# Side-chain swaps in a nanobody against a HicA family toxin

The target was a bacterial type II toxin-antitoxin system HicA family toxin.

Target sequence: MPHQHLRTLSQLFAHPTSHNIHWRDVIHLFNTLGGTTEQTKHDHLKVKFTDREMTFPIPRGSGSTLQSDHEISAIRRFLKECGFAPSEPSA

Starting nanobody, numbered sequentially along the chain: QVQLAESGGGLVQPGGSLRLSCSASGGTSSIFIMGWYRQAPGKQRELVASILSARRTVTNYADSVKGRFTISRDNVEKRVYLEMNNLKPEDTAVYYCNAMNGNRDYWGQGTQVTVSS

This is the structural model for those sequences.
């Protein structure tokens, strides 16, 4: 389902927090947004956009889901810094 | 309640062009992603194109329409367009506007596009 990756972006910013988001879908989302990704031997995902990068601890393989609000908050913050968050916050 | 209204469908010959429009009303300030899906008789509804409402514009297209279709939005962010060029009989379907906000999907009623001689 390659086209579902923008749906994954919408899910990442959902309230209340979604617990059915798979790391494989997050990786595909990053690539759809134009980033480059590399999984390392030590269960980390390195993500690069233009002049920003971040590393997330994730399990090896693509079968794991995001487990905590901390993981989701870190991804949200990174996406916001890269310009992919919702453009109008409520307020 | 977000409400979506499509327009611009019709009958066109192969090789022709159409421009679909979708306007959103209701609680639209929370809409994040908009797009177009289509459903041909006997087939599942499929994504055609989507566009992100963020500081950076991101578009995504089905492989079957890349280079022929263009999704865009106007500067006031309450309307999305699908420019369809070089239309083929295989593009015949009902085209639905979609909007996403978090885990919520909103759908229009659909507009028929028919590509036939």
């Amino acid at each position: 389902m390659p086209h579902q990756h923008l749906r994954t972006l919408s899910q990442l910013f959902a309230h209340p927090t979604s617990h059915n988001i798979h790391w494989r879908d997050v990786i595909h989302l990053f690539n759809t947004l134009g980033g480059t990704t590399e999984q390392t031997k030590h269960d980390h995902l390195k993500v690069k956009f233009t002049d920003r990068e971040m590393t997330f601890p994730i399990p090896r393989g693509s079968g794991s889901t995001l487990q905590s609000d901390h993981e989701i908050s870190a991804i949200r913050r990174f996406l916001k810094e890269c310009g992919f968050a919702p453009s109008e916050p409520s307020a | 309640q977000v409400q979506l209204a499509e327009s611009g469908g019709g009958l066109v010959q192969p090789g022709g062009s159409l421009r679909l429009s979708c306007s959103a009303s209701g609680g639209t300030s929370s809409i994040f992603i908009m797009g177009w899906y289509r459903q041909a008789p006997g087939k599942q509804r499929e994504l055609v194109a989507s566009i992100l409402s963020a500081r950076r514009t991101v578009t995504n297209y089905a492989d079957s329409v890349k280079g022929r279709f263009t999704i865009s939005r106007d500067n006031v962010e309450k309307r999305v367009y699908l420019e369809m060029n070089n239309l083929k009989p295989e593009d015949t379907a009902v085209y639905y506007c979609n909007a996403m906000n978090g885990n919520r999907d909103y759908w229009g009623q659909g507009t028929q596009v028919t590509v036939s001689s």

Every structure and every effect on binding described here was predicted by computer, and none was measured.

## G102S

The first variant carried G102S in CDR3, and predicted affinity fell. The glycine backbone had hydrogen-bonded to S10 on a target helix, whereas serine lay against target A14 instead. Binder R55 also lost its hydrogen bonds to target E81 and G83, so even a small side chain seemed to disturb the wider fit.

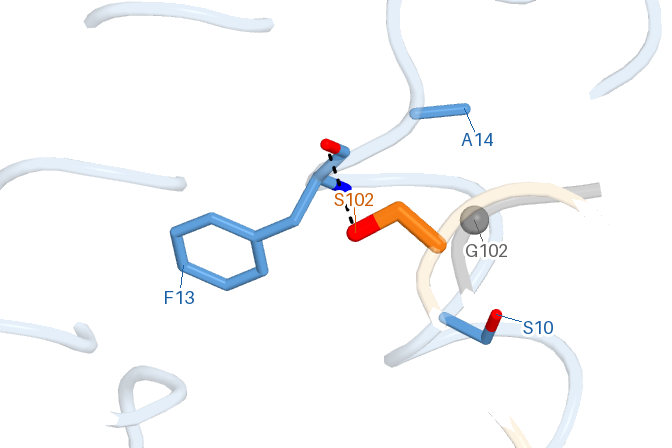
G102S beside target S10, F13 and A14, with the old side chain gray, the new one orange and target residues blue. Each close-up shows one of several predicted models, with close polar atoms joined by dashes; the text counts only contacts that most of the models share.

## F32Y

In CDR1, F32Y left predicted binding essentially unchanged. Phenylalanine had rested against target L9, S10, F13, A85 and P86. Tyrosine gave up S10 and A85 but hydrogen-bonded to the backbone of target F84, apparently an even trade. The starting design remained the incumbent, the best so far.

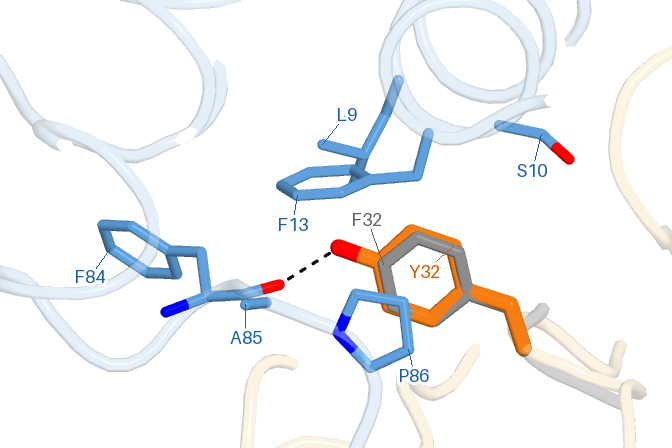
F32Y with target L9, S10, F13 and F84 to P86.

## L52A/R56W

The CDR2 pair L52A/R56W was computed to be highly unfavorable, and no reliable complex emerged. Leucine had contacted target L9 and F84, while arginine had hydrogen-bonded to the backbone of target C82 and G83 and leaned on F84. Either swap could have been responsible.

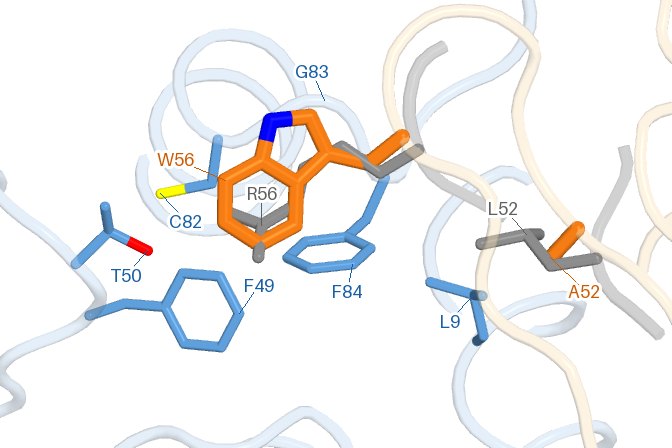
L52A/R56W near target L9, C82, G83 and F84.

## I33F/D105S

Predicted affinity fell sharply with I33F/D105S, leaving the binding mode uncertain. In CDR1, I33 had fitted against target L6 and S10; in CDR3, D105 had formed a salt bridge with target R7. A ring might have crowded the helix, and serine could not supply the charge, but the two effects were not separated.

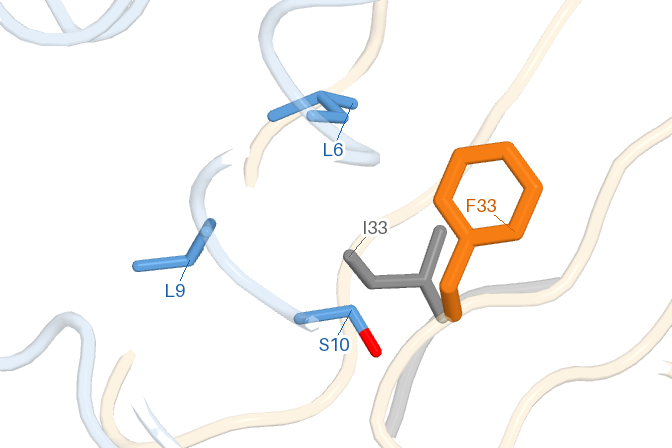
I33F, overlaid on the earlier design's pose, beside target L6, L9 and S10.

## F32Y/D105N

With F32Y/D105N, predicted binding was weaker. Tyrosine kept all of phenylalanine's contacts and again reached the target F84 backbone, but neutral asparagine made no lasting contact. Since F32Y alone had made little difference, the lost salt bridge to target R7 was the likely cost.

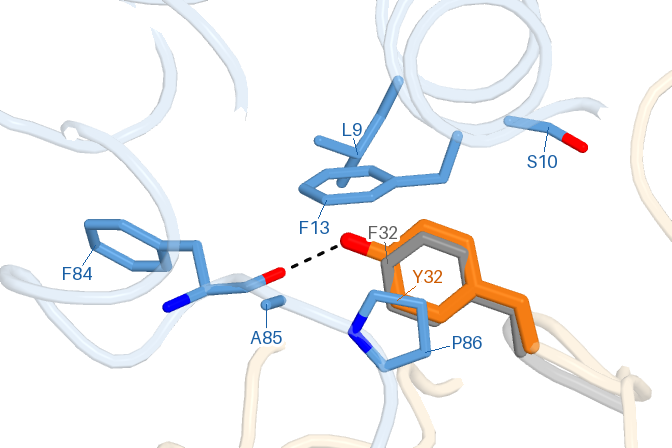
F32Y among target L9, S10, F13, F84 and P86.

## F32Y/R56G

F32Y/R56G was expected to reduce affinity greatly, and the nanobody could not be placed with confidence. Again the tolerated tyrosine pointed suspicion at its partner. Glycine removed the arginine side chain that had engaged target C82 to F84, and may also have loosened CDR2.

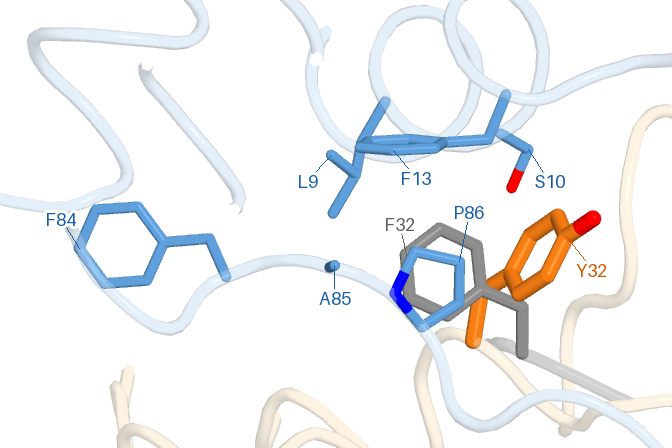
F32Y near target L9, F13, F84 and P86.

## S53A/A54I

Predicted affinity dropped with S53A/A54I in CDR2. Serine had only grazed target P86, and alanine made no stable contact; isoleucine met target F84, as A54 had. Next door, however, binder R55 let go of target E81 and G83, suggesting that the pair had shifted the loop.

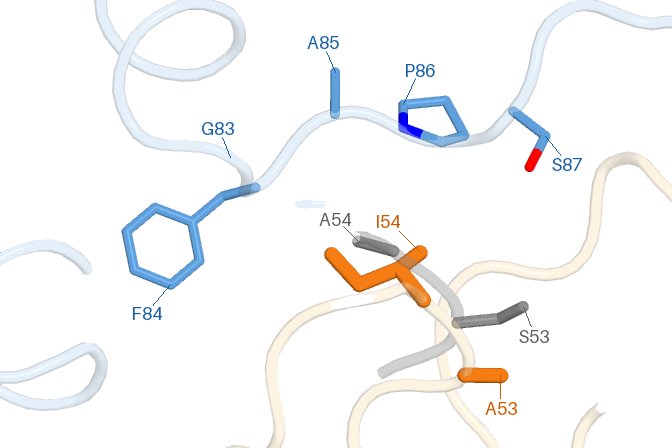
S53A/A54I alongside target G83 to S87.

## L52T

The CDR2 swap L52T was computed to be favorable, and this variant became the incumbent. Leucine had reached target L9 and F84, while the shorter threonine sat against target L6. Less bulk may have let the nanobody settle more comfortably against the helix, though the contacts alone did not establish why.

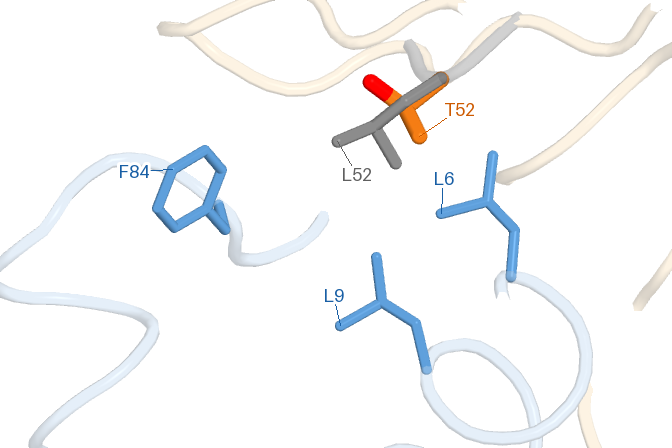
L52T with target L6, L9 and F84.

## F32A/I33V

On top of T52, F32A/I33V in CDR1 made predicted binding stronger still and was carried forward. Phenylalanine had covered target L9, S10, A85 and P86, but alanine touched only S10. Valine kept isoleucine's contact with target L6 and lost S10. Fewer contacts did not explain a gain; relief of crowding was plausible, but neither swap could be credited alone.

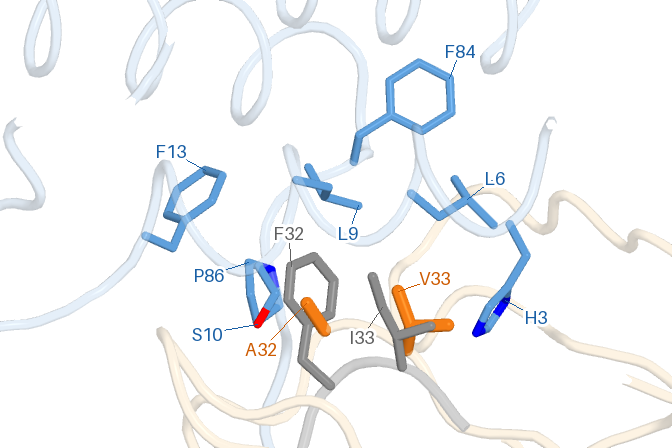
F32A/I33V facing target L6, L9, S10 and P86.

## I31T/R56K

I31T/R56K brought a steep fall in predicted affinity, with no dependable binding mode. I31 in CDR1 had merely brushed target P86, whereas R56 had been closely engaged with target C82 to F84. Lysine kept the charge but lacked arginine's flat, hydrogen-bonding guanidinium group. That made it the likelier culprit, although I31T was not excluded.

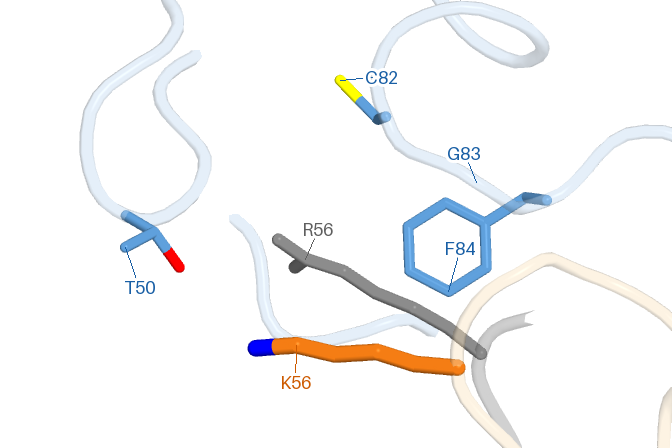
R56K, superimposed on the earlier design's pose, near target T50, C82, G83 and F84.

## G102R

Predicted binding was far weaker with G102R, and the complex was poorly defined. With the glycine backbone close enough to hydrogen-bond to target S10, there was probably no room for a long, charged side chain.

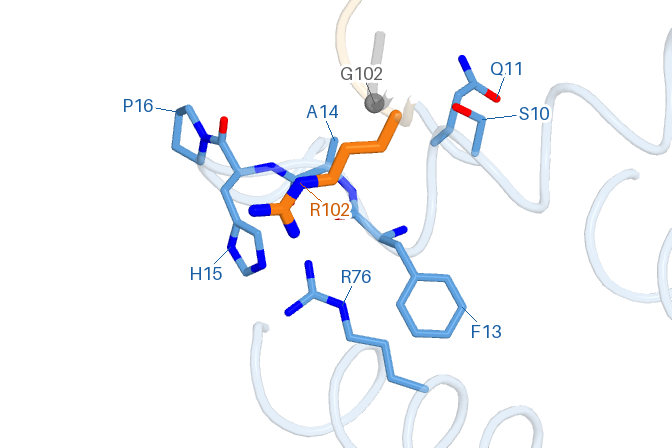
G102R, laid onto the earlier design's pose, by target S10, Q11, F13 and A14.

## T52F

T52F was computed to be strongly unfavorable. The ring exchanged threonine's contact with target L6 for target L9, F84 and P86, an attractive hydrophobic patch. Yet binder A32 lost target S10, binder A54 lost target F84, and binder R55 lost its backbone bond to target G83. The ring seemed to have displaced its neighbors.

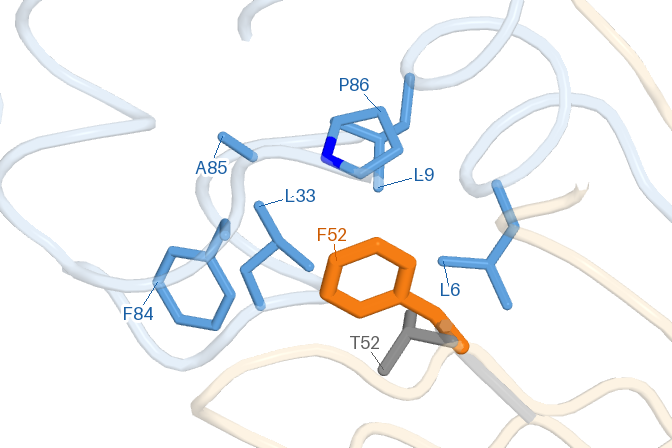
T52F among target L6, L9, F84 and P86.

## T52W/M100Q

Predicted affinity also plunged with T52W/M100Q. Tryptophan left target L6, spread over L9, S10, F13 and P86, and hydrogen-bonded to the F84 backbone, while binder A32 again lost target S10. In CDR3, methionine had rested on target R7, but glutamine only skimmed the helix. The result fitted crowding at position 52, though glutamine may have contributed.

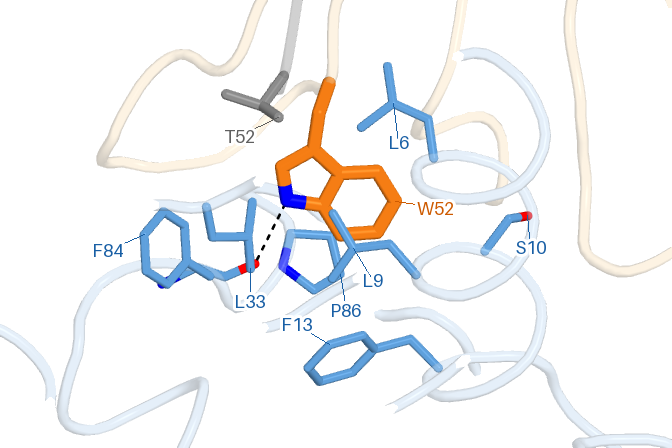
T52W with target L6, L9, S10, F13, F84 and P86.

## S29N/T52M

S29N/T52M was expected to reduce affinity severely and yielded no trustworthy complex. S29 in CDR1 had contacted target E88, and T52 target L6. Methionine was another large residue where threonine had done best, but its share of the loss was unknown.

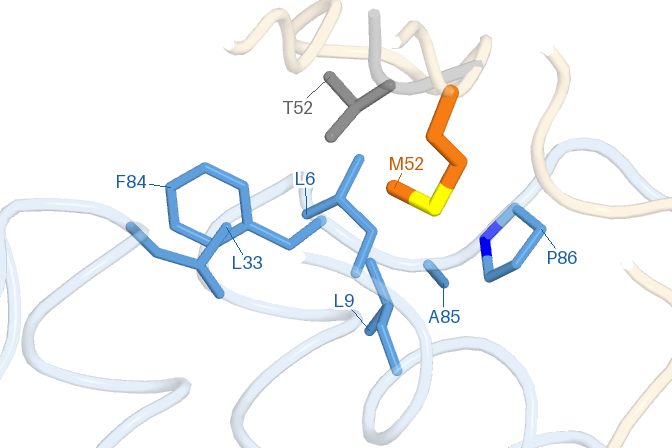
T52M near target L6, L9, F84 and P86.

## G102S

Tried on the current incumbent, G102S made predicted binding much weaker, and this time the pose was unresolved. Glycine had still been hydrogen-bonding to target S10. Serine's repeated cost suggested a need for either glycine's tiny size or its backbone freedom.

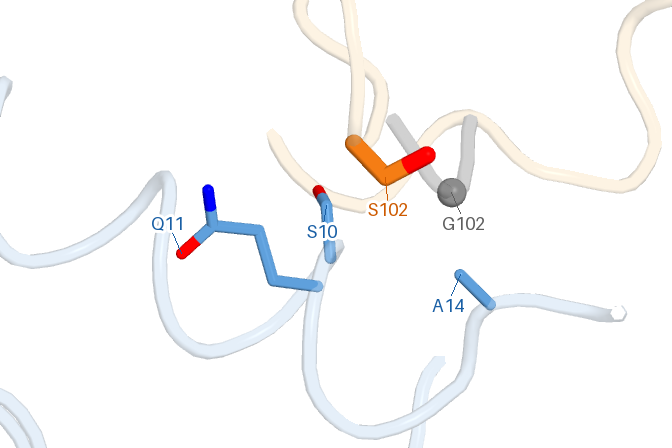
G102S next to target S10, Q11 and A14.

## S50N/G102L

The pair S50N/G102L was computed to be very unfavorable, with no convincing placement. S50 in CDR2 had made only glancing contact with target L6. Leucine replaced the glycine facing target S10, and the earlier swaps there suggested that this alone could have accounted for the loss.

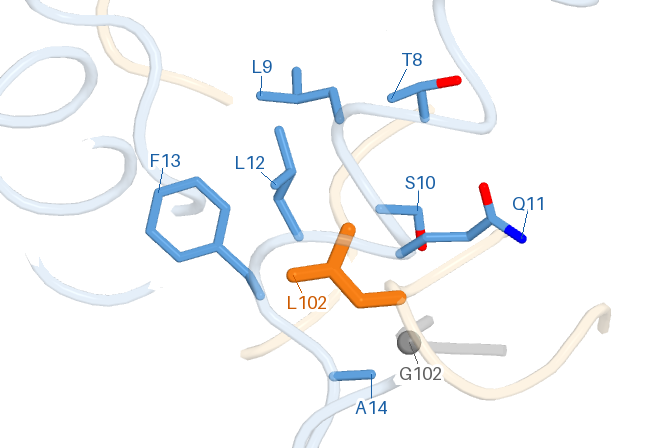
G102L, overlaid on the earlier design's pose, against target T8 to A14.

## S53L/T57S

With S53L/T57S in CDR2, predicted affinity rose, and the variant became the incumbent. The serine at 53 had made a backbone hydrogen bond with target S87; leucine kept it and added target E88. Position 57 had no persistent contact before or after. The backbones of binder S29 and I31 also gained bonds to target S87, so the pair may have helped align the loops with the target's tail.

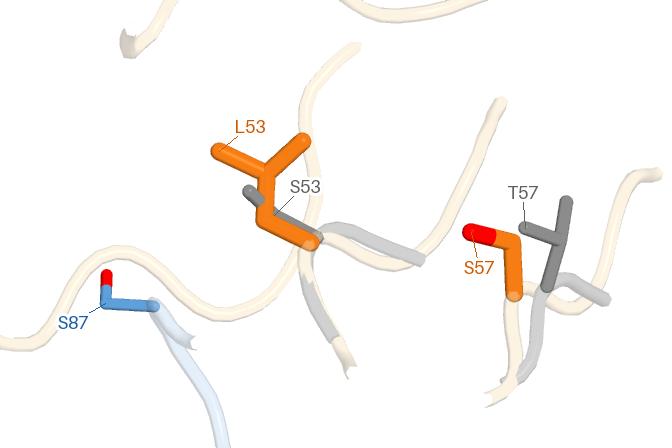
S53L/T57S with target S87.

## The final design and what this target wants

The best design overall carried F32A/I33V/L52T/S53L/T57S. Its predicted binding was far stronger than the starting design's, and its interface was modelled with confidence.

Final sequence: QVQLAESGGGLVQPGGSLRLSCSASGGTSSIAVMGWYRQAPGKQRELVASITLARRSVTNYADSVKGRFTISRDNVEKRVYLEMNNLKPEDTAVYYCNAMNGNRDYWGQGTQVTVSS

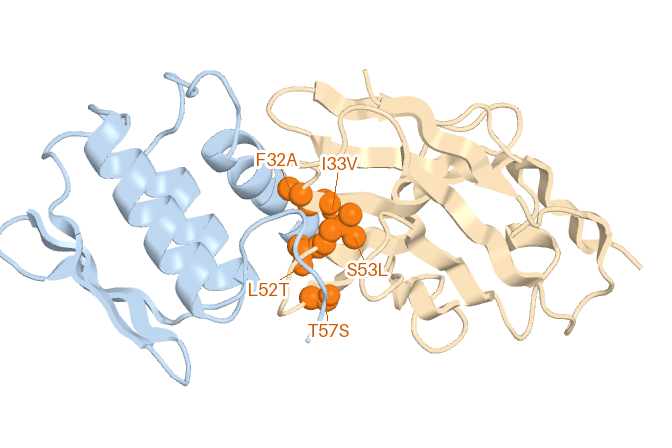
The whole final complex, with the target pale blue, the binder pale orange and side chains that differ from the start as orange spheres.

Against the target's N-terminal helix, the predictions favored compact binder side chains: threonine at 52 and valine at 33 against target L6, alanine at 32 against target L9 and S10, and glycine at 102, bonded through its backbone to target S10. They also favored an acidic residue at 105 to pair with target R7, which binder M100 contacted too.

Around target E81 to F84, they favored keeping binder R55 and R56 hydrogen-bonded to the backbone, with binder A54 and V58 against target F84. In the final model, R56 also formed a salt bridge with target D51. Every variant that replaced this arginine fared much worse, though each carried a second swap. The target's tail, from S87 onward, was held largely by backbone hydrogen bonds, and binder L53 with S57 was favored as a pair.

The predictions argued against any side chain at 102, bulk at 52, loss of the charge at 105, and swaps that pulled R55 away from the target. Above all, they favored side chains that left room for their neighbors over those that merely touched more of the target.